Tuning a minibinder against a cupin domain-containing protein

The target was a cupin domain-containing protein from Gemmatimonadota.

Target sequence: MNVIDLLDTARAIPSRGGDRPATAIAIDTPDVRVVLFRLAPGQQVPPHTSPSTVVLNVLAGQGWVVGAEGERSCRAGEVIAYAPEERHGMHAGDRELIIAATIAPRPGRVAEVAA

Starting binder sequence: MYKTINELYQLSAEELAKYIKENLSYFSFYYRVLYLVDKRGGDESSYWYAVKELLAEDPDVSEEDKDFFWGLAYEHEDLAEKFIEAYKIIKKEQ

This is the structural model for those sequences.
Amino acid sequence: MNVIDLLDTARAIPSRGGDRPATAIAIDTPDVRVVLFRLAPGQQVPPHTSPSTVVLNVLAGQGWVVGAEGERSCRAGEVIAYAPEERHGMHAGDRELIIAATIAPRPGRVAEVAA
Amino acid sequence: MYKTINELYQLSAEELAKYIKENLSYFSFYYRVLYLVDKRGGDESSYWYAVKELLAEDPDVSEEDKDFFWGLAYEHEDLAEKFIEAYKIIKKEQ
């Protein structure tokens, strides 16, 4: 059993400065990865894709996530799920945004060639 | 065809270096990113800034390439580190 306070952990990530969000891997098991994102006002994680399912859990603040037809607002308490190869990303607006991204299966999980 | 993200994860840095050399046209833009990383000190800290610099300089980068590079920066950092190691192997062999 591994217990992590995601908000305290996210708030302790050192600032990278400028327009680069603060990020850290909070959990990294053979089956799942959880990455924390702390975006200061105006910062973004540009759109990108993954071979895995990505589940965003909005932990604090509000902002925007990639949606089906552009961008969708998001706020603390929401969960957004993206299918494999679906583009995802996030923006902070004028307030800090804290998101936990759960990535499953863990990238590179296929230890053997065939799935 | 070309290896997927998950298949690339399975390669050692040496195997990845060989794969990049065998497929340079496919990796042409990514090789430019790795060149900038090397010039900036060759570590994970430099990768994000190299991508940002190159995207600011090259307005014609495809959306697929942008998606891939930002995926490495934010989701597959350990794979990005392996690409940096592979580039150093290629450079040393030249």
């Amino acid at each position: 059993m591994n217990v992590i306070d995601l908000l305290d952990t996210a708030r302790a990530i050192p600032s990278r400065g400028g327009d680069r969000p603060a990020t850290a891997i909070a959990i990294d098991t053979p089956d799942v990865r959880v990455v924390l994102f702390r975006l200061a006002p105006g910062q973004q994680v540009p759109p990108h894709t993954s071979p895995s399912t990505v589940v965003l859990n909005v932990l604090a603040g509000q902002g925007w996530v990639v949606g089906a037809e552009g961008e969708r607002s998001c706020r603390a308490g929401e969960v957004i799920a993206y299918a494999p190869e679906e583009r995802h990303g996030m923006h902070a607006g004028d307030r800090e945004l804290i998101i936990a991204a759960t990535i499953a299966p863990r990238p590179g999980r296929v230890a053997e060639v065939a799935a | 065809m070309y290896k997927t993200i998950n298949e690339l994860y399975q390669l050692s840095a040496e195997e990845l270096a060989k794969y990049i050399k065998e497929n340079l046209s496919y990796f042409s833009f990514y090789y430019r990113v790795l060149y900038l990383v090397d010039k900036r000190g060759g570590d994970e800290s430099s990768y994000w800034y190299a991508v940002k610099e190159l995207l600011a300089e090259d307005p014609d980068v495809s959306e697929e390439d942008k998606d891939f590079f930002w995926g490495l920066a934010y989701e597959h950092e350990d794979l990005a580190e392996k690409f940096i190691e592979a580039y150093k192997i290629i450079k040393k062999e030249q």

All structures and binding outcomes here were computed, and none was tested by experiment.

Carrying Y9W+E75D, the first candidate was predicted to attach less firmly than the starting design, which remained the running best. Binder W9 lay against target P107 and G108, as the tyrosine had. The shorter binder D75 kept hydrogen bonds to target H48 and H88 but lost the one to S50, along with its packing against H48. Reduced reach was a plausible cause, although neither mutation was tried alone.

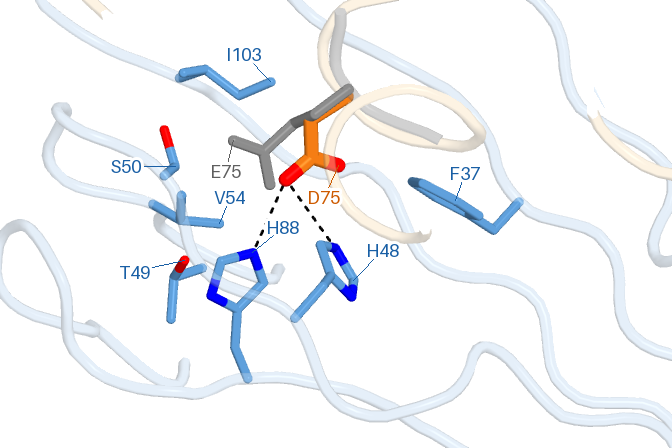
E75D near target H48, S50 and H88, with the old side chain gray, the new one orange and target residues blue. Throughout, dashed lines are the polar contacts of just the one model drawn; the text counts only contacts that most of the models share.

E63K+E77D+D78Y was modelled as far looser than the running best. Binder E63 had formed a salt bridge with target R87, binder D78 had paired with target R33 and R106, and binder E77 had only grazed the target. Removing two acids facing arginines may have hurt, but the candidate could not be placed reliably, so its new contacts were unknown.

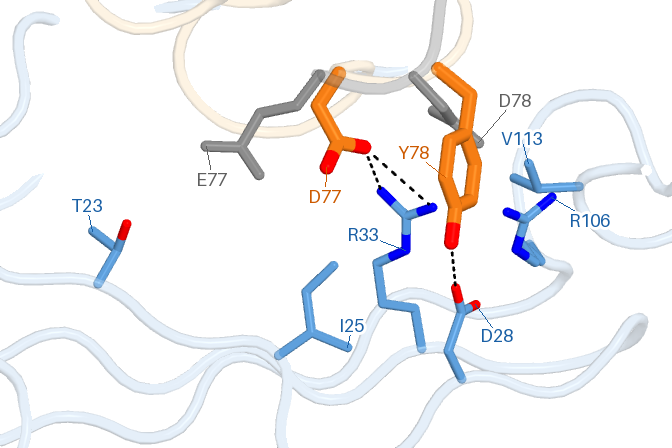
D78Y and E77D with target T23, I25, R33 and R106.

E44Q+S45N left the predicted stability of the complex about unchanged. Binder Q44 gave up a marginal contact with target R20, while binder N45 hydrogen-bonded to that arginine in place of the serine's backbone bond. One polar link apparently substituted for another.

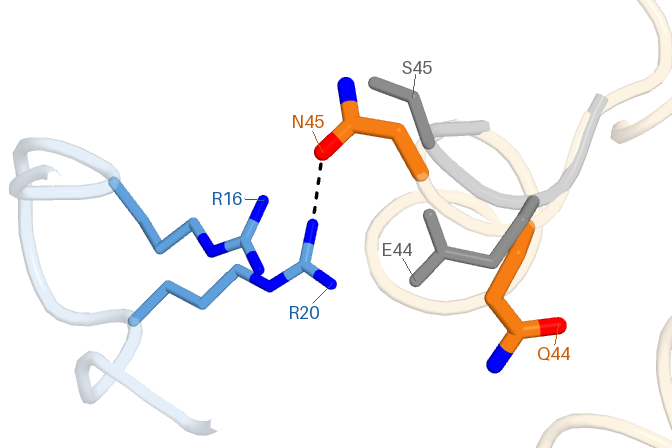
S45N and E44Q with target R16 and R20.

For D67E, the computed verdict was neutral. The longer acid kept the salt bridge to target R87 and the packing on H48, but no longer touched T49. Binder E63 lost its own bridge to target R87, and binder W70 came away from target H48, suggesting some tolerance in this patch.

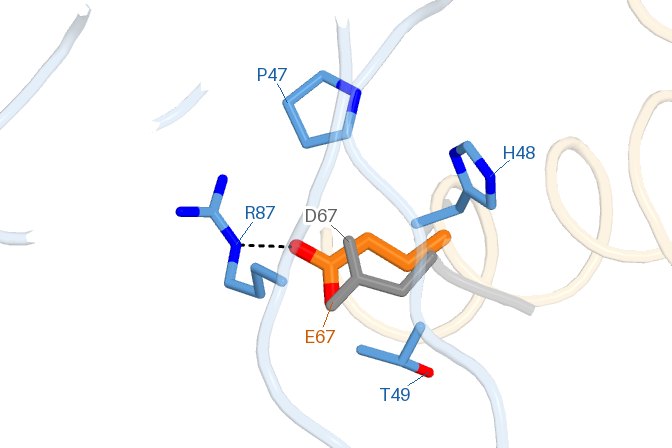
D67E with target H48, T49 and R87.

Swapped into the running best alone, D78Y hardly altered predicted binding. The salt bridges to target R33 and R106 disappeared, as did two hydrogen bonds from the binder's first helix to target G108. In possible compensation, binder E77 paired with target R33, and binder H76 engaged target T49 and S50. D78Y by itself therefore did not account for the earlier triple mutant's decline.

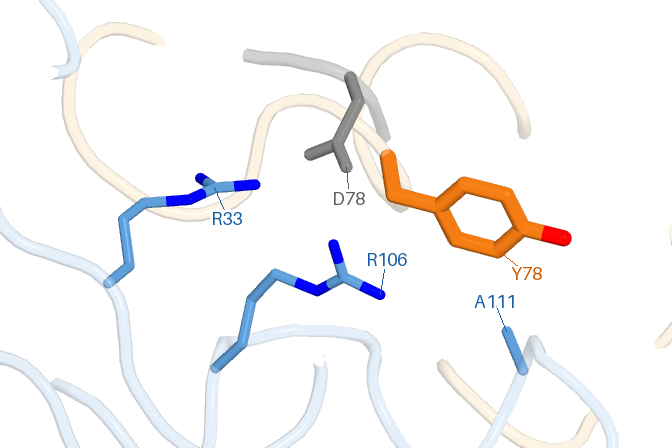
D78Y with target R33 and R106.

With I5R+K52N+E77P, the binder was expected to hold on less firmly. No dependable bound arrangement emerged. The mutations put a charge where binder I5 had rested on target P51, removed the lysine that paired with target D19, and introduced a proline into the binder's sixth helix. Any of these could have contributed.

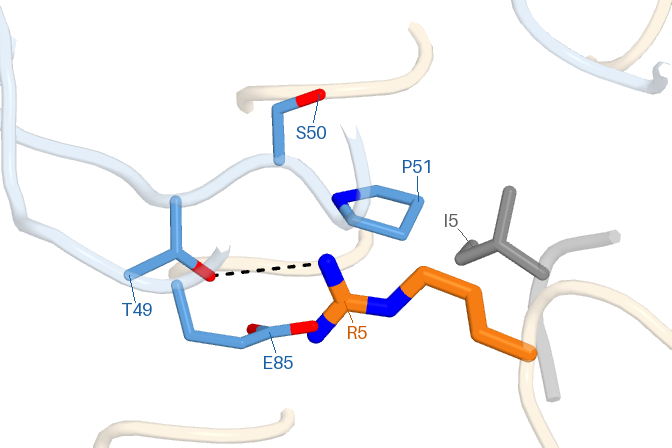
I5R with target T49, S50 and P51.

D67N gave a candidate predicted to be looser than the running best. The asparagine still sat against target H48 and T49 but, being uncharged, lost the salt bridge to R87. Other contacts shifted too, yet glutamate had been tolerated here, so negative charge seemed to matter more than exact length.

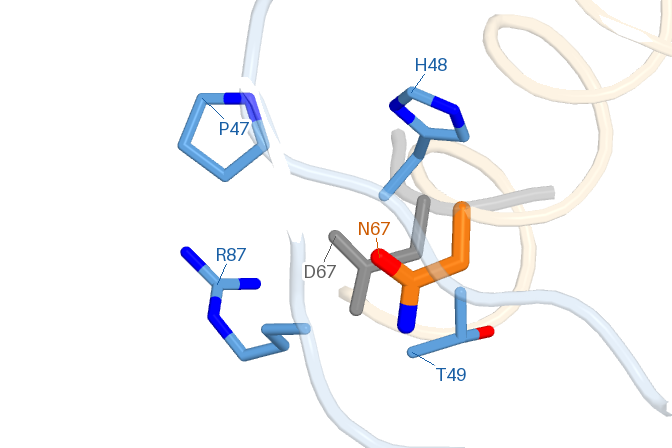
D67N with target H48, T49 and R87.

W48Q+Y74R greatly destabilized the modelled complex, leaving the binder's placement uncertain. Binder W48 had lain against target D19 and R20, and binder Y74 had occupied a largely nonpolar patch of target P21, T23, F37, V45 and P46. Burying an arginine in such surroundings is usually costly, though losing the tryptophan may also have mattered.

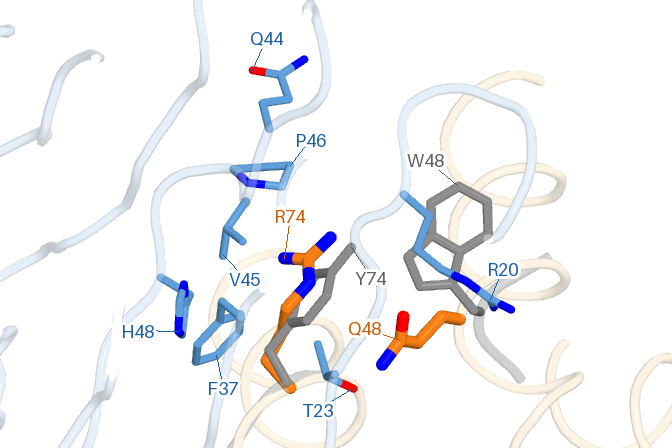
Y74R and W48Q with target R20, T23, F37, V45 and P46.

Y9F was computed to be neutral for binding. The phenylalanine covered target P107 and G108 just as the tyrosine had, while binder Y74 lost touch with target P21. In this setting the hydroxyl appeared dispensable, and the starting design was still the running best.

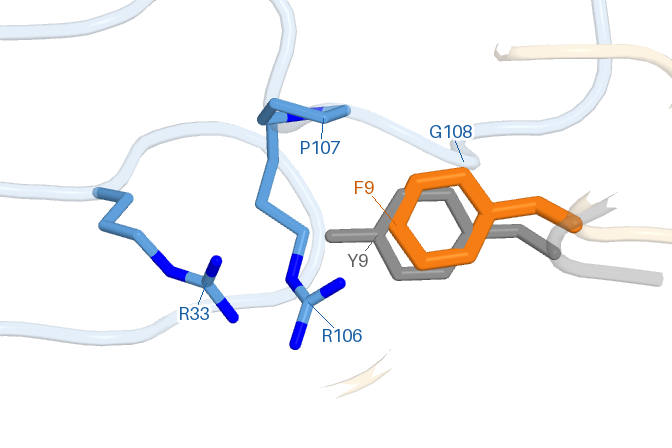
Y9F with target R33, P107 and G108.

Introduced together, Y74F+H76M+E77S strongly boosted predicted binding, and this candidate became the running best. Binder F74 met the same nonpolar patch as the tyrosine, now without a hydroxyl to accommodate. Binder M76, in a loop, kept the histidine's contact with target P107 and also reached P51, while binder S77 merely brushed target I25. A better hydrophobic match probably outweighed the loss of binder E63's bridge to target R87 and binder E75's bond to target S50, but no single mutation could be credited.

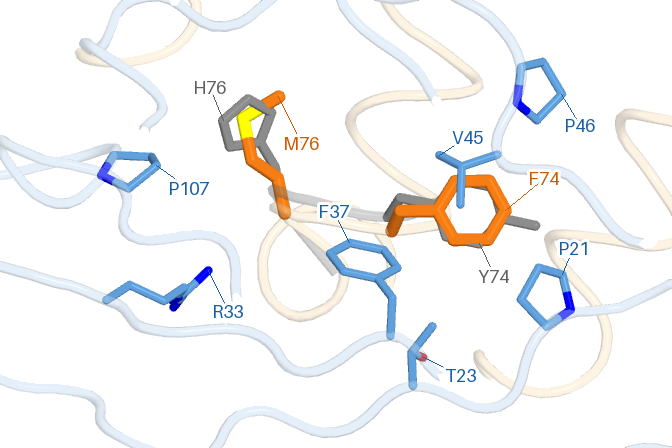
Y74F and H76M with target P21, T23, F37, V45, P46 and P107.

Carrying E7K+Y9H+S45A, the binder was predicted to attach far less firmly than the new running best. Binder position 7 made no lasting contact before or after, and binder A45 kept the backbone bond to target R20 while adding packing on R16. The smaller, more polar binder H9 retained target G108 but lost P107. Nearby, binder I5 left target P51 and binder Q10 lost its bond to target G108, suggesting that the first helix had loosened.

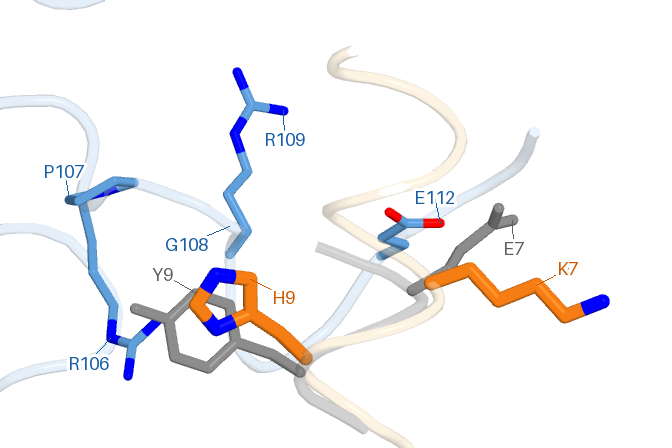
Y9H and E7K near target P107 and G108, with the old binder laid onto the new pose.

W48Y was modelled as tighter than the running best and was carried forward. The tyrosine preserved the tryptophan's packing against target D19 and R20 and added a hydrogen bond to D19. A ring bearing a hydroxyl seemed well suited to this charged loop, even though binder S45 lost its backbone bond to target R20.

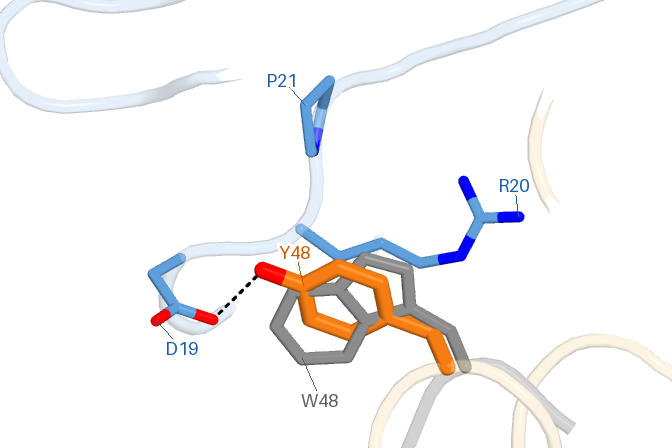
W48Y with target D19, R20 and P21.

E64K left the computed complex about as stable as before and was not kept. Neither side chain made a persistent contact with the target, which probably explained why even a charge reversal had so little effect.

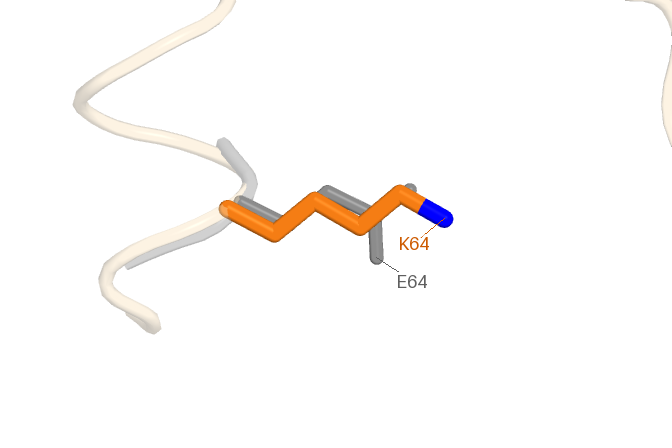
E64K, with no target residue close enough to be drawn.

For Y49P+E63Q, the prediction was stabilizing, and the candidate became the running best. Binder P49 gave up the tyrosine's hydrogen bond to the backbone of target G17 and its packing on R20. Binder Q63 settled against target R87, which the glutamate by then only skimmed, and binder M76 regained a lapsed contact with target P51. These gains may have outweighed the losses, but the contacts did not show whether the proline helped.

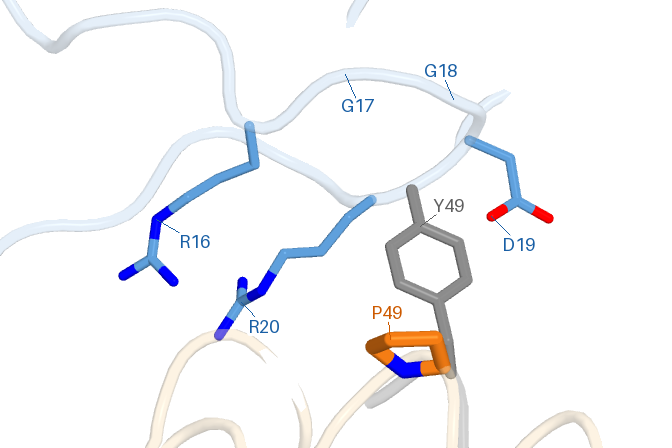
Y49P with target G17, D19 and R20.

Swapped into the running best, Q10S+D67T severely impaired predicted binding. Binder Q10 had bonded to the backbone of target G108 and leaned on V110, whereas the shorter serine only grazed target A111. Binder T67 kept target H48 but lost T49 and the salt bridge to R87, and binder Q63 also left that arginine. The result fitted a need for an acid at binder position 67, although Q10S could have shared the blame.

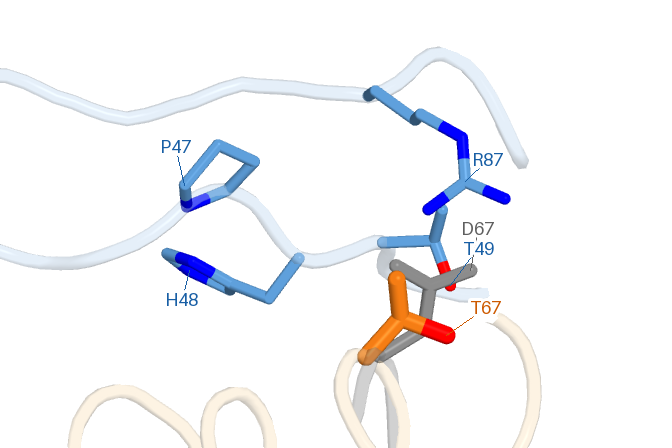
D67T with target H48, T49 and R87.

With Y9F+Q63P, the binder was expected to grip far less firmly, and the running best stood. Binder F9 still covered target P107 and G108 but could not make the hydrogen bond to target R33 that the tyrosine had acquired. Binder P63 lost target R87, and binder M76 slipped off target P51. Proline may have disturbed the fifth helix, but Y9F could not be excused, since its earlier neutral result came from a design without that hydrogen bond.

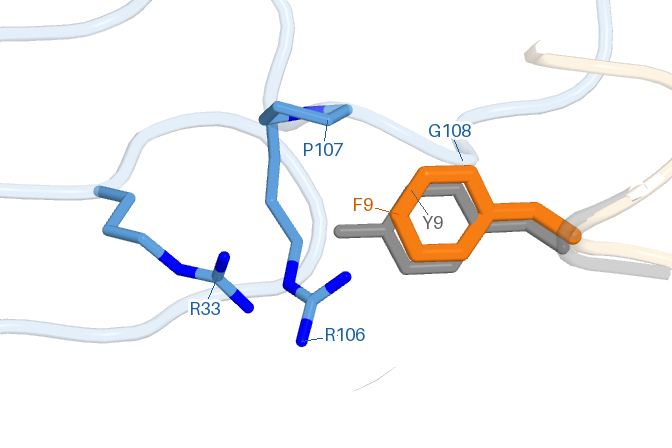
Y9F with target R33, R106, P107 and G108.

The best design overall carried W48Y+Y49P+E63Q+Y74F+H76M+E77S and was predicted to bind far better than the starting design.

Final binder sequence: MYKTINELYQLSAEELAKYIKENLSYFSFYYRVLYLVDKRGGDESSYYPAVKELLAEDPDVSQEDKDFFWGLAFEMSDLAEKFIEAYKIIKKEQ

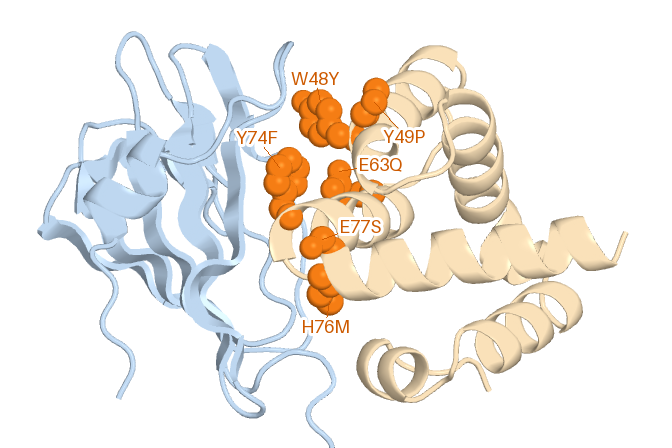
The final complex, with the target pale blue, the binder pale orange and side chains that differ from the start as orange spheres.

Against this target, the predictions favored nonpolar side chains at two places: binder F74 on the patch around target F37, V45 and P46, and binder M76 between target P51 and P107, although these arrived together. Beside them, they favored an acid at binder position 67 facing target R87, and probably the full length of binder E75 among target H48, S50 and H88. Tyrosine was preferred to tryptophan at binder position 48, against target D19 and R20. Along the first helix, binder I5 rested on target P51, while binder N6, Y9 and Q10 held the target loop around G108.

The clearest thing to avoid was removing the charge at binder position 67. Results from combined mutations also argued against arginine at binder position 74, histidine at 9, shorter side chains at 10 and 75, and lysine or proline at 63. The predictions were more forgiving at binder positions 44, 45, 64 and 78, where contacts were absent, marginal or apparently replaceable.